Interviewer: The target, a bacterial plasmid stabilization system protein, presents oily side chains alongside charges of both signs. How does a nanobody cover the first while accommodating the second?

The target sequence: MNVVYSAEAVDDLVRLREFIAVHNPQAAHRISNELVSRIEQLCAFPEMGKQIPQFPTPSIRDFIFGNYIVRYAIHSDAITILKIWHHYENRIK

The starting nanobody: QLQLVESGGGLVQAGGSMRLSCAASRNIEDLFIGWHRQAPGKQRELVAKIKGDTLTYADSVKGRFTISRDNTKNTVYLQMNSLKVEDTAVYYCAAGDKREALVYWGQGTQVTVSS

Computed backbone of the complex, before any changes:
Amino acid sequence: MNVVYSAEAVDDLVRLREFIAVHNPQAAHRISNELVSRIEQLCAFPEMGKQIPQFPTPSIRDFIFGNYIVRYAIHSDAITILKIWHHYENRIK
Amino acid sequence: QLQLVESGGGLVQAGGSMRLSCAASRNIEDLFIGWHRQAPGKQRELVAKIKGDTLTYADSVKGRFTISRDNTKNTVYLQMNSLKVEDTAVYYCAAGDKREALVYWGQGTQVTVSS
Repeated sequence: MNVVYSAEAVDDLVRLREFIAVHNPQAAHRISNELVSRIEQLCAFPEMGKQIPQFPTPSIRDFIFGNYIVRYAIHSDAITILKIWHHYENRIK
Repeated sequence: QLQLVESGGGLVQAGGSMRLSCAASRNIEDLFIGWHRQAPGKQRELVAKIKGDTLTYADSVKGRFTISRDNTKNTVYLQMNSLKVEDTAVYYCAAGDKREALVYWGQGTQVTVSS
């Protein structure tokens, strides 16, 4: 099972890394590496993420790592990372 | 932290049977837990997993392998029957804790199926 990043998720990773780097460049590197590692481990048990009431299909879930939320879709041979944001980005999900 | 220790691997003839055990350092009742394997030169692949009453098997092992657990012993088992040379791999126990969004891995146990 593979991880596939959508174009939006790639943009989200870049934006989040740059946001952290303004305040703490070493934290940006460490946190982004750990986030990618956690996302890749998600393939072992894709159902660990929470089902989302606004998306009634069980194939779309959120996984939470610290203050980061990763939205993804489960397919038979891959997970697709749809969106990544920081909890403090004031997004209602 | 969660520690996972596999046991039961070894050498077995094709057509034979073997049982793997995975002992966890804490309660596994609410965890995703199961077995992955990695053959030489291949990517690690799911073999079988259990969460609650839901069991999942890779197509290559359906009907031959059975996953089970004993929550009172914090242990997961993989019964492997009708073994084939293609089943030769290092078998890893893995557990997913959705509260922490973490996956824990054992160190692996070698299973070698000789023809």

Designer: Numbering sequentially along each chain, with no antibody scheme, binder Phe32 and Val103 lie against a largely helical patch around target Phe45 and Met48. Binder Lys49 forms a salt bridge with target Glu47, and CDR3 reaches target Arg38 and Phe63. All these complexes are modeled, and every binding outcome is a prediction, not a measurement. Each mutant is compared with the reference, the best design so far.

Interviewer: Does changing binder Asp97 to Trp enhance binding?

Designer: No, it reduces predicted binding. This CDR3 aspartate only grazes target Met48, and the tryptophan mutant has no reliably modeled pose. The large ring may be hard to accommodate.

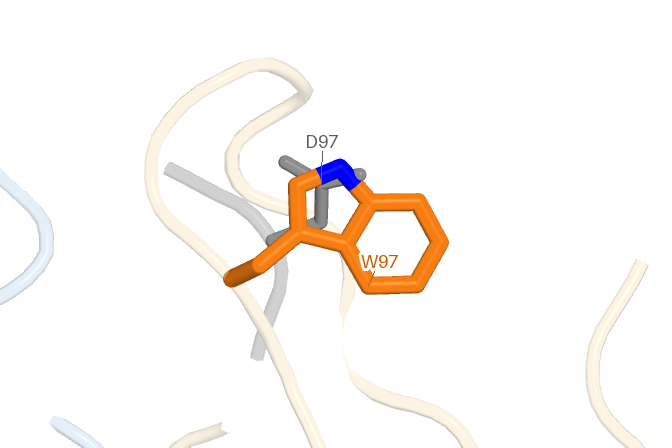
Asp97 to Trp, with the old side chain gray and the new orange; target residues, blue in close-ups, are too distant to appear here. These views use one predicted model apiece and draw its polar contacts as dashes; the text counts only contacts that most of the models share.

Interviewer: Does Phe32 to His, in CDR1, strengthen or weaken the complex?

Designer: It weakens the modeled complex. Phenylalanine rests against target Phe45, Glu47 and Met48, whereas histidine yields no dependable placement. A smaller, more polar ring probably suits this oily patch less well.

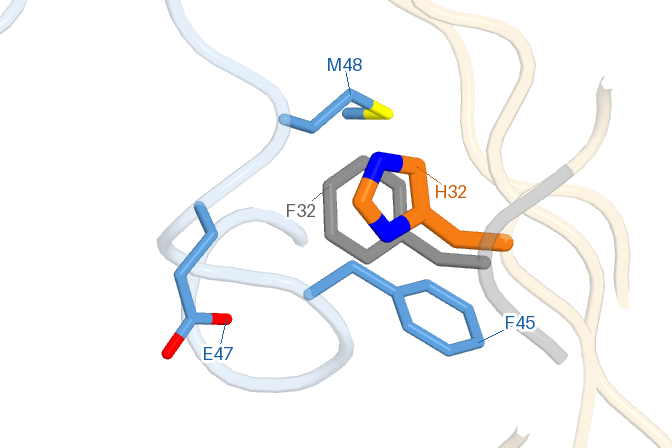
Phe32 to His, beside target Phe45, Glu47 and Met48.

Interviewer: Is Phe32 to Pro something I'd regret ordering?

Designer: Probably; predicted binding gets worse. The docking becomes uncertain. Proline has no aromatic face to offer target Phe45 and Met48, and it restricts the backbone, so either effect could contribute.

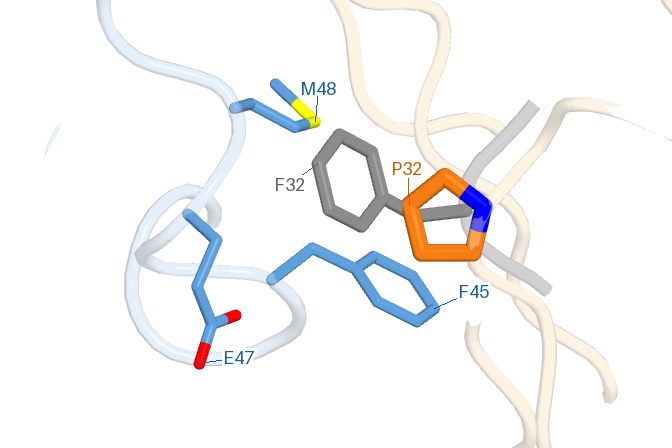
Phe32 to Pro, beside target Phe45, Glu47 and Met48.

Interviewer: Is the interaction likely to be reinforced by Val103 to Ala, in CDR3?

Designer: No, it is predicted to be undermined. Valine nestles among target Gln41, Ala44, Phe45 and Met48. Alanine gives no trustworthy pose, plausibly because a lone methyl group cannot fill that space.

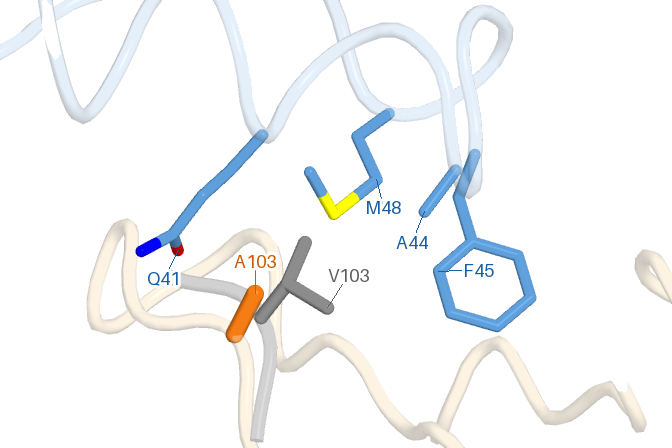
Val103 to Ala, overlaid on the reference pose, with target Gln41, Ala44, Phe45 and Met48.

Interviewer: Would Gly34 to Ile make a stronger or a weaker candidate?

Designer: Weaker, the prediction suggests. This CDR1 glycine just brushes target Phe45, and with isoleucine the binder cannot be placed with confidence. There may be little room for a side chain.

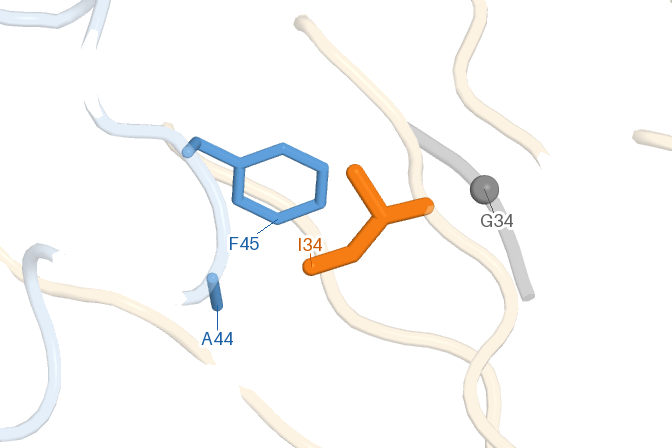
Gly34 to Ile, overlaid on the reference pose, with target Ala44 and Phe45.

Interviewer: Does Gly96 to Arg, in CDR3, enhance binding?

Designer: No, it lowers computed binding. Glycine lightly touches target Phe45 and Met48, while arginine leaves the pose unresolved. Crowding or lost backbone freedom could be responsible.

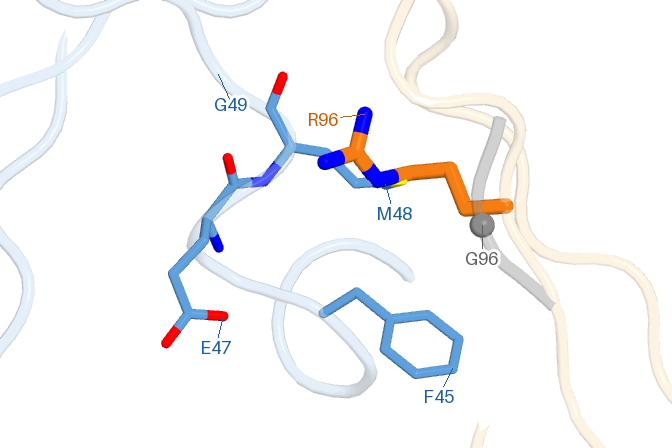
Gly96 to Arg, overlaid on the reference pose, with target Phe45, Glu47, Met48 and Gly49.

Interviewer: Does Ile33 to Leu strengthen or weaken the complex?

Designer: It strengthens the predicted complex and becomes the reference. At this CDR1 position, both residues merely skim target Phe45, so the contacts don't explain the gain.

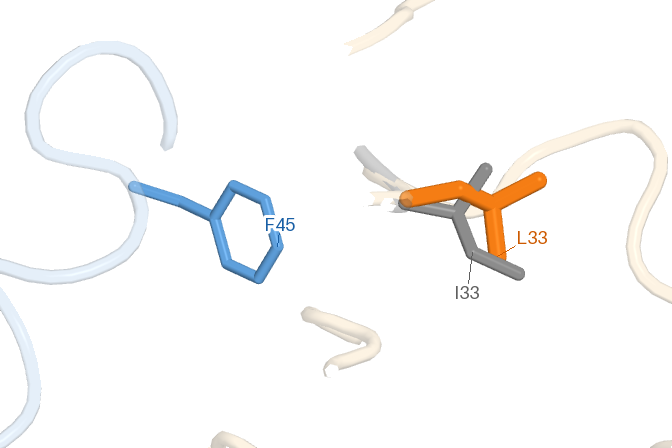
Ile33 to Leu, near target Phe45.

Interviewer: Would I regret ordering Ala101 to Gly, in CDR3?

Designer: Not really; predicted binding is about the same. Glycine keeps the backbone hydrogen bond to target Arg38 but gives up alanine's contact with target Phe63. Binder Glu100 also loses its backbone bond to Arg38, and binder Val103 its contact with target Ala44. Those interactions seem dispensable in this setting, though the reference keeps alanine.

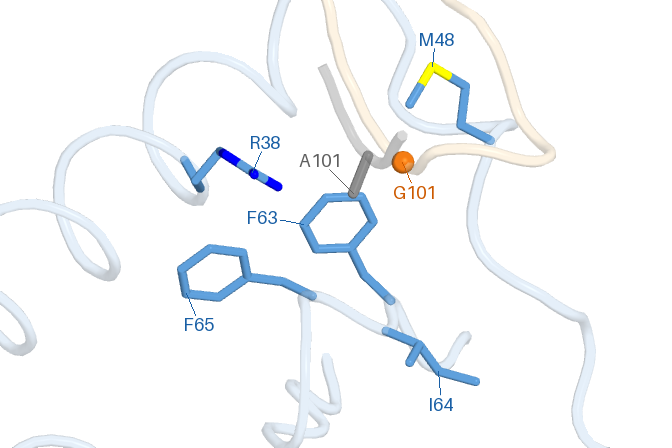
Ala101 to Gly, among target Arg38, Met48, Phe63, Ile64 and Phe65.

Interviewer: Is Lys98 to Val, also in CDR3, likely to reinforce the interaction?

Designer: Yes, the predicted gain is large. In the reference, lysine hardly reaches target Met48, but valine settles against it, and binder Ala101 gains contact with target Phe65. A compact, nonpolar side chain probably suits methionine better than a long, charged one. Val98 joins Leu33 in the reference.

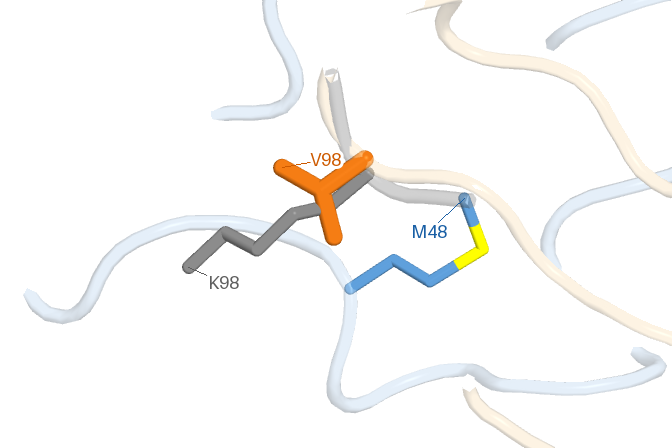
Lys98 to Val, beside target Met48.

Interviewer: Would Leu102 to Pro be a stronger or a weaker candidate?

Designer: Far weaker, by prediction. This CDR3 leucine lies along target Arg38, and the proline mutant finds no convincing pose. Proline removes a backbone hydrogen bond donor and constrains the chain, which may distort the loop.

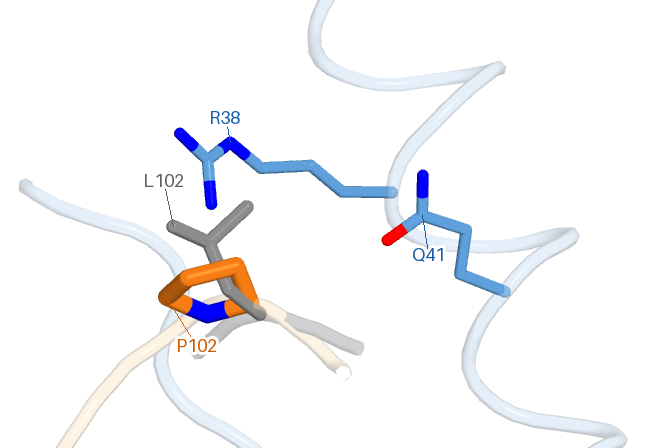
Leu102 to Pro, near target Arg38 and Gln41.

Interviewer: Does Ala101 to Gln enhance binding?

Designer: No, it reduces modeled binding. Glutamine retains target Phe63, touches target Ile64 and hydrogen bonds to its backbone, but loses alanine's contact with target Phe65. Backbone hydrogen bonds also disappear, from binder positions 100 and 101 to target Arg38 and from binder Val103 to target Gln41. The longer side chain may pull the loop out of place.

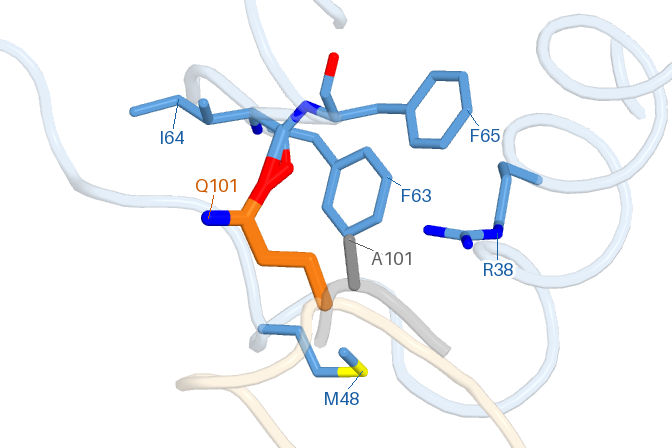
Ala101 to Gln, among target Arg38, Met48, Phe63, Ile64 and Phe65.

Interviewer: Does Phe32 to Arg strengthen or weaken the complex?

Designer: It greatly weakens the predicted complex. Arginine could in principle pair with target Glu47, yet no reliable arrangement emerges. As with histidine and proline, the likely cost is losing a nonpolar aromatic ring against target Phe45 and Met48.

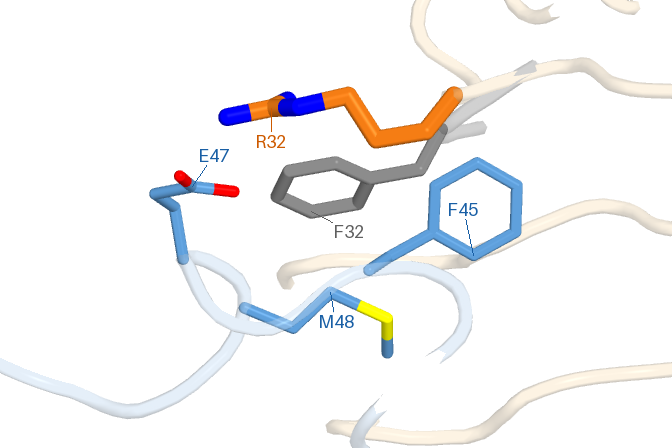
Phe32 to Arg, beside target Phe45, Glu47 and Met48.

Interviewer: Is Gly34 to Phe a substitution I'd regret ordering?

Designer: Probably; computed binding gets much worse. Glycine's glancing contact with target Phe45 gives way to an uncertain pose. Together with isoleucine, this suggests that a light contact need not mean there is space to fill.

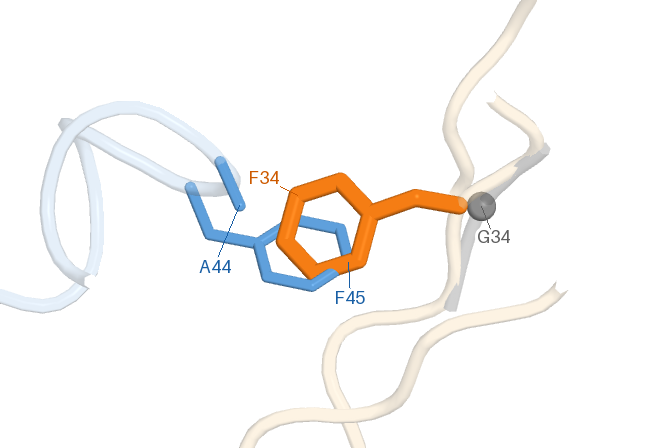
Gly34 to Phe, overlaid on the reference pose, with target Ala44 and Phe45.

Interviewer: Is the interaction likely to be reinforced by Val98 to Leu?

Designer: No, it is expected to be severely undermined. Both side chains sit against target Met48, so the contacts don't account for the difference. Valine's shorter shape, branched next to the backbone, may suit the loop.

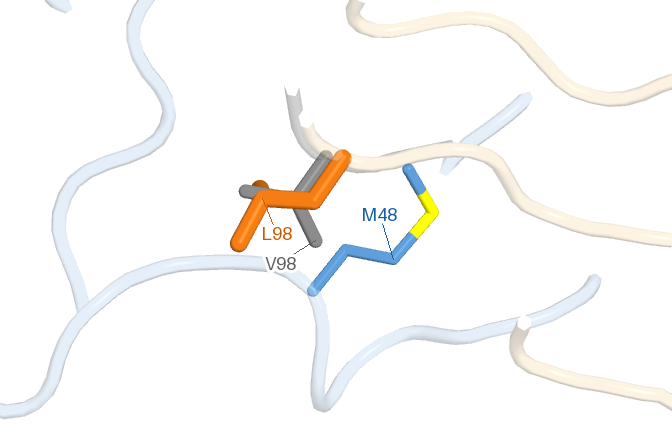
Val98 to Leu, beside target Met48.

Interviewer: Would Leu102 to Arg make a stronger or a weaker candidate?

Designer: Stronger, according to the prediction, and it is carried into the reference. Like leucine, arginine lies against target Arg38, but it brings positive charges close together. Arginines can stack, and water can screen their repulsion, though the contacts themselves leave the improvement unexplained.

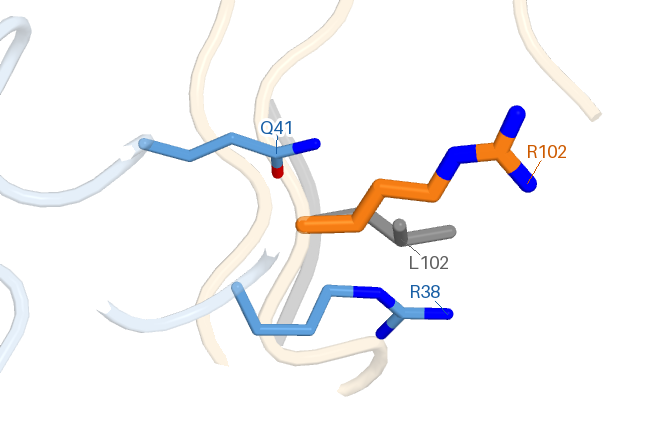
Leu102 to Arg, near target Arg38 and Gln41.

Interviewer: Does Ala101 to Phe enhance binding?

Designer: No, predicted binding falls. The backbone bond to target Arg38 and the contact with target Phe63 persist, and binder Val103 gains contact with target Ala44. But phenylalanine, like glutamine, trades target Phe65 for Ile64. Since glycine is tolerated, small size seems to be what matters here.

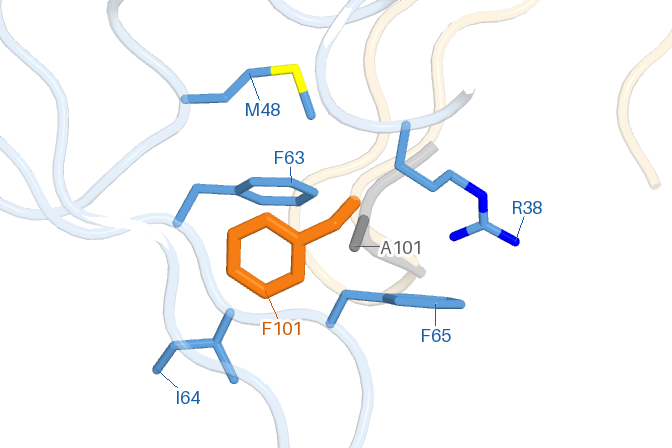
Ala101 to Phe, among target Arg38, Met48, Phe63, Ile64 and Phe65.

Interviewer: Does Val98 to Tyr strengthen or weaken the complex?

Designer: It sharply weakens the modeled complex. Tyrosine still meets target Met48, while target Ala44 gains contact with binder Val103 and loses it with binder His36. That hints at a shifted fit. Lysine, leucine and tyrosine all extend further than valine, so compactness may count for more than simply touching the methionine.

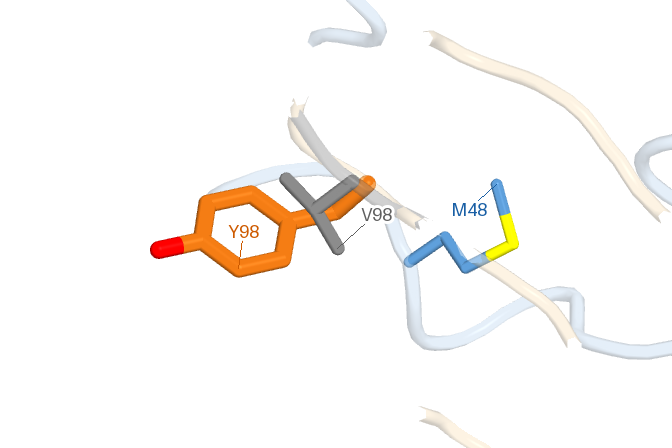
Val98 to Tyr, beside target Met48.

Interviewer: Which design comes out best overall?

Designer: The one combining Ile33 to Leu, Lys98 to Val and Leu102 to Arg. It is predicted to bind far better than the start, and its interface is modeled with confidence.

Its sequence: QLQLVESGGGLVQAGGSMRLSCAASRNIEDLFLGWHRQAPGKQRELVAKIKGDTLTYADSVKGRFTISRDNTKNTVYLQMNSLKVEDTAVYYCAAGDVREARVYWGQGTQVTVSS

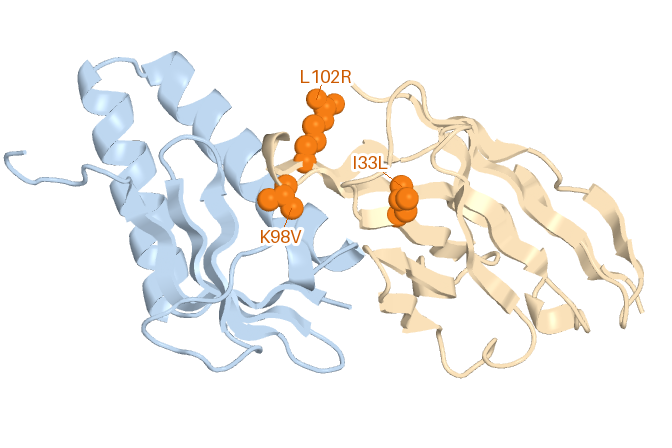
The whole final complex, with the target pale blue, the binder pale orange and side chains that differ from the start as orange spheres.

Interviewer: So what does this target want from a binder?

Designer: The predictions favor closely fitted, nonpolar cover over target Phe45 and Met48. On the binder, that means an aromatic phenylalanine at 32 and compact, branched valines at 98 and 103. They also favor a small residue at 101, facing target Phe63 and Phe65, with the CDR3 backbone hydrogen bonding to target Arg38 and Gln41. Leucine at binder position 33 and arginine at 102 are preferred for less obvious reasons.

Around that core, binder Lys49 pairs with target Glu47 and joins binder Ala94 against target Phe45, while framework His36 and Trp105 cover target Ala44. No substitution tests those binder positions.

The predictions argue against bulk at binder positions 34, 96, 97 and 101, longer side chains at 98, trimming Val103, replacing Phe32 with a polar or charged residue, and proline at 32 or 102. On this surface, fit appears to matter more than added hydrophobic size.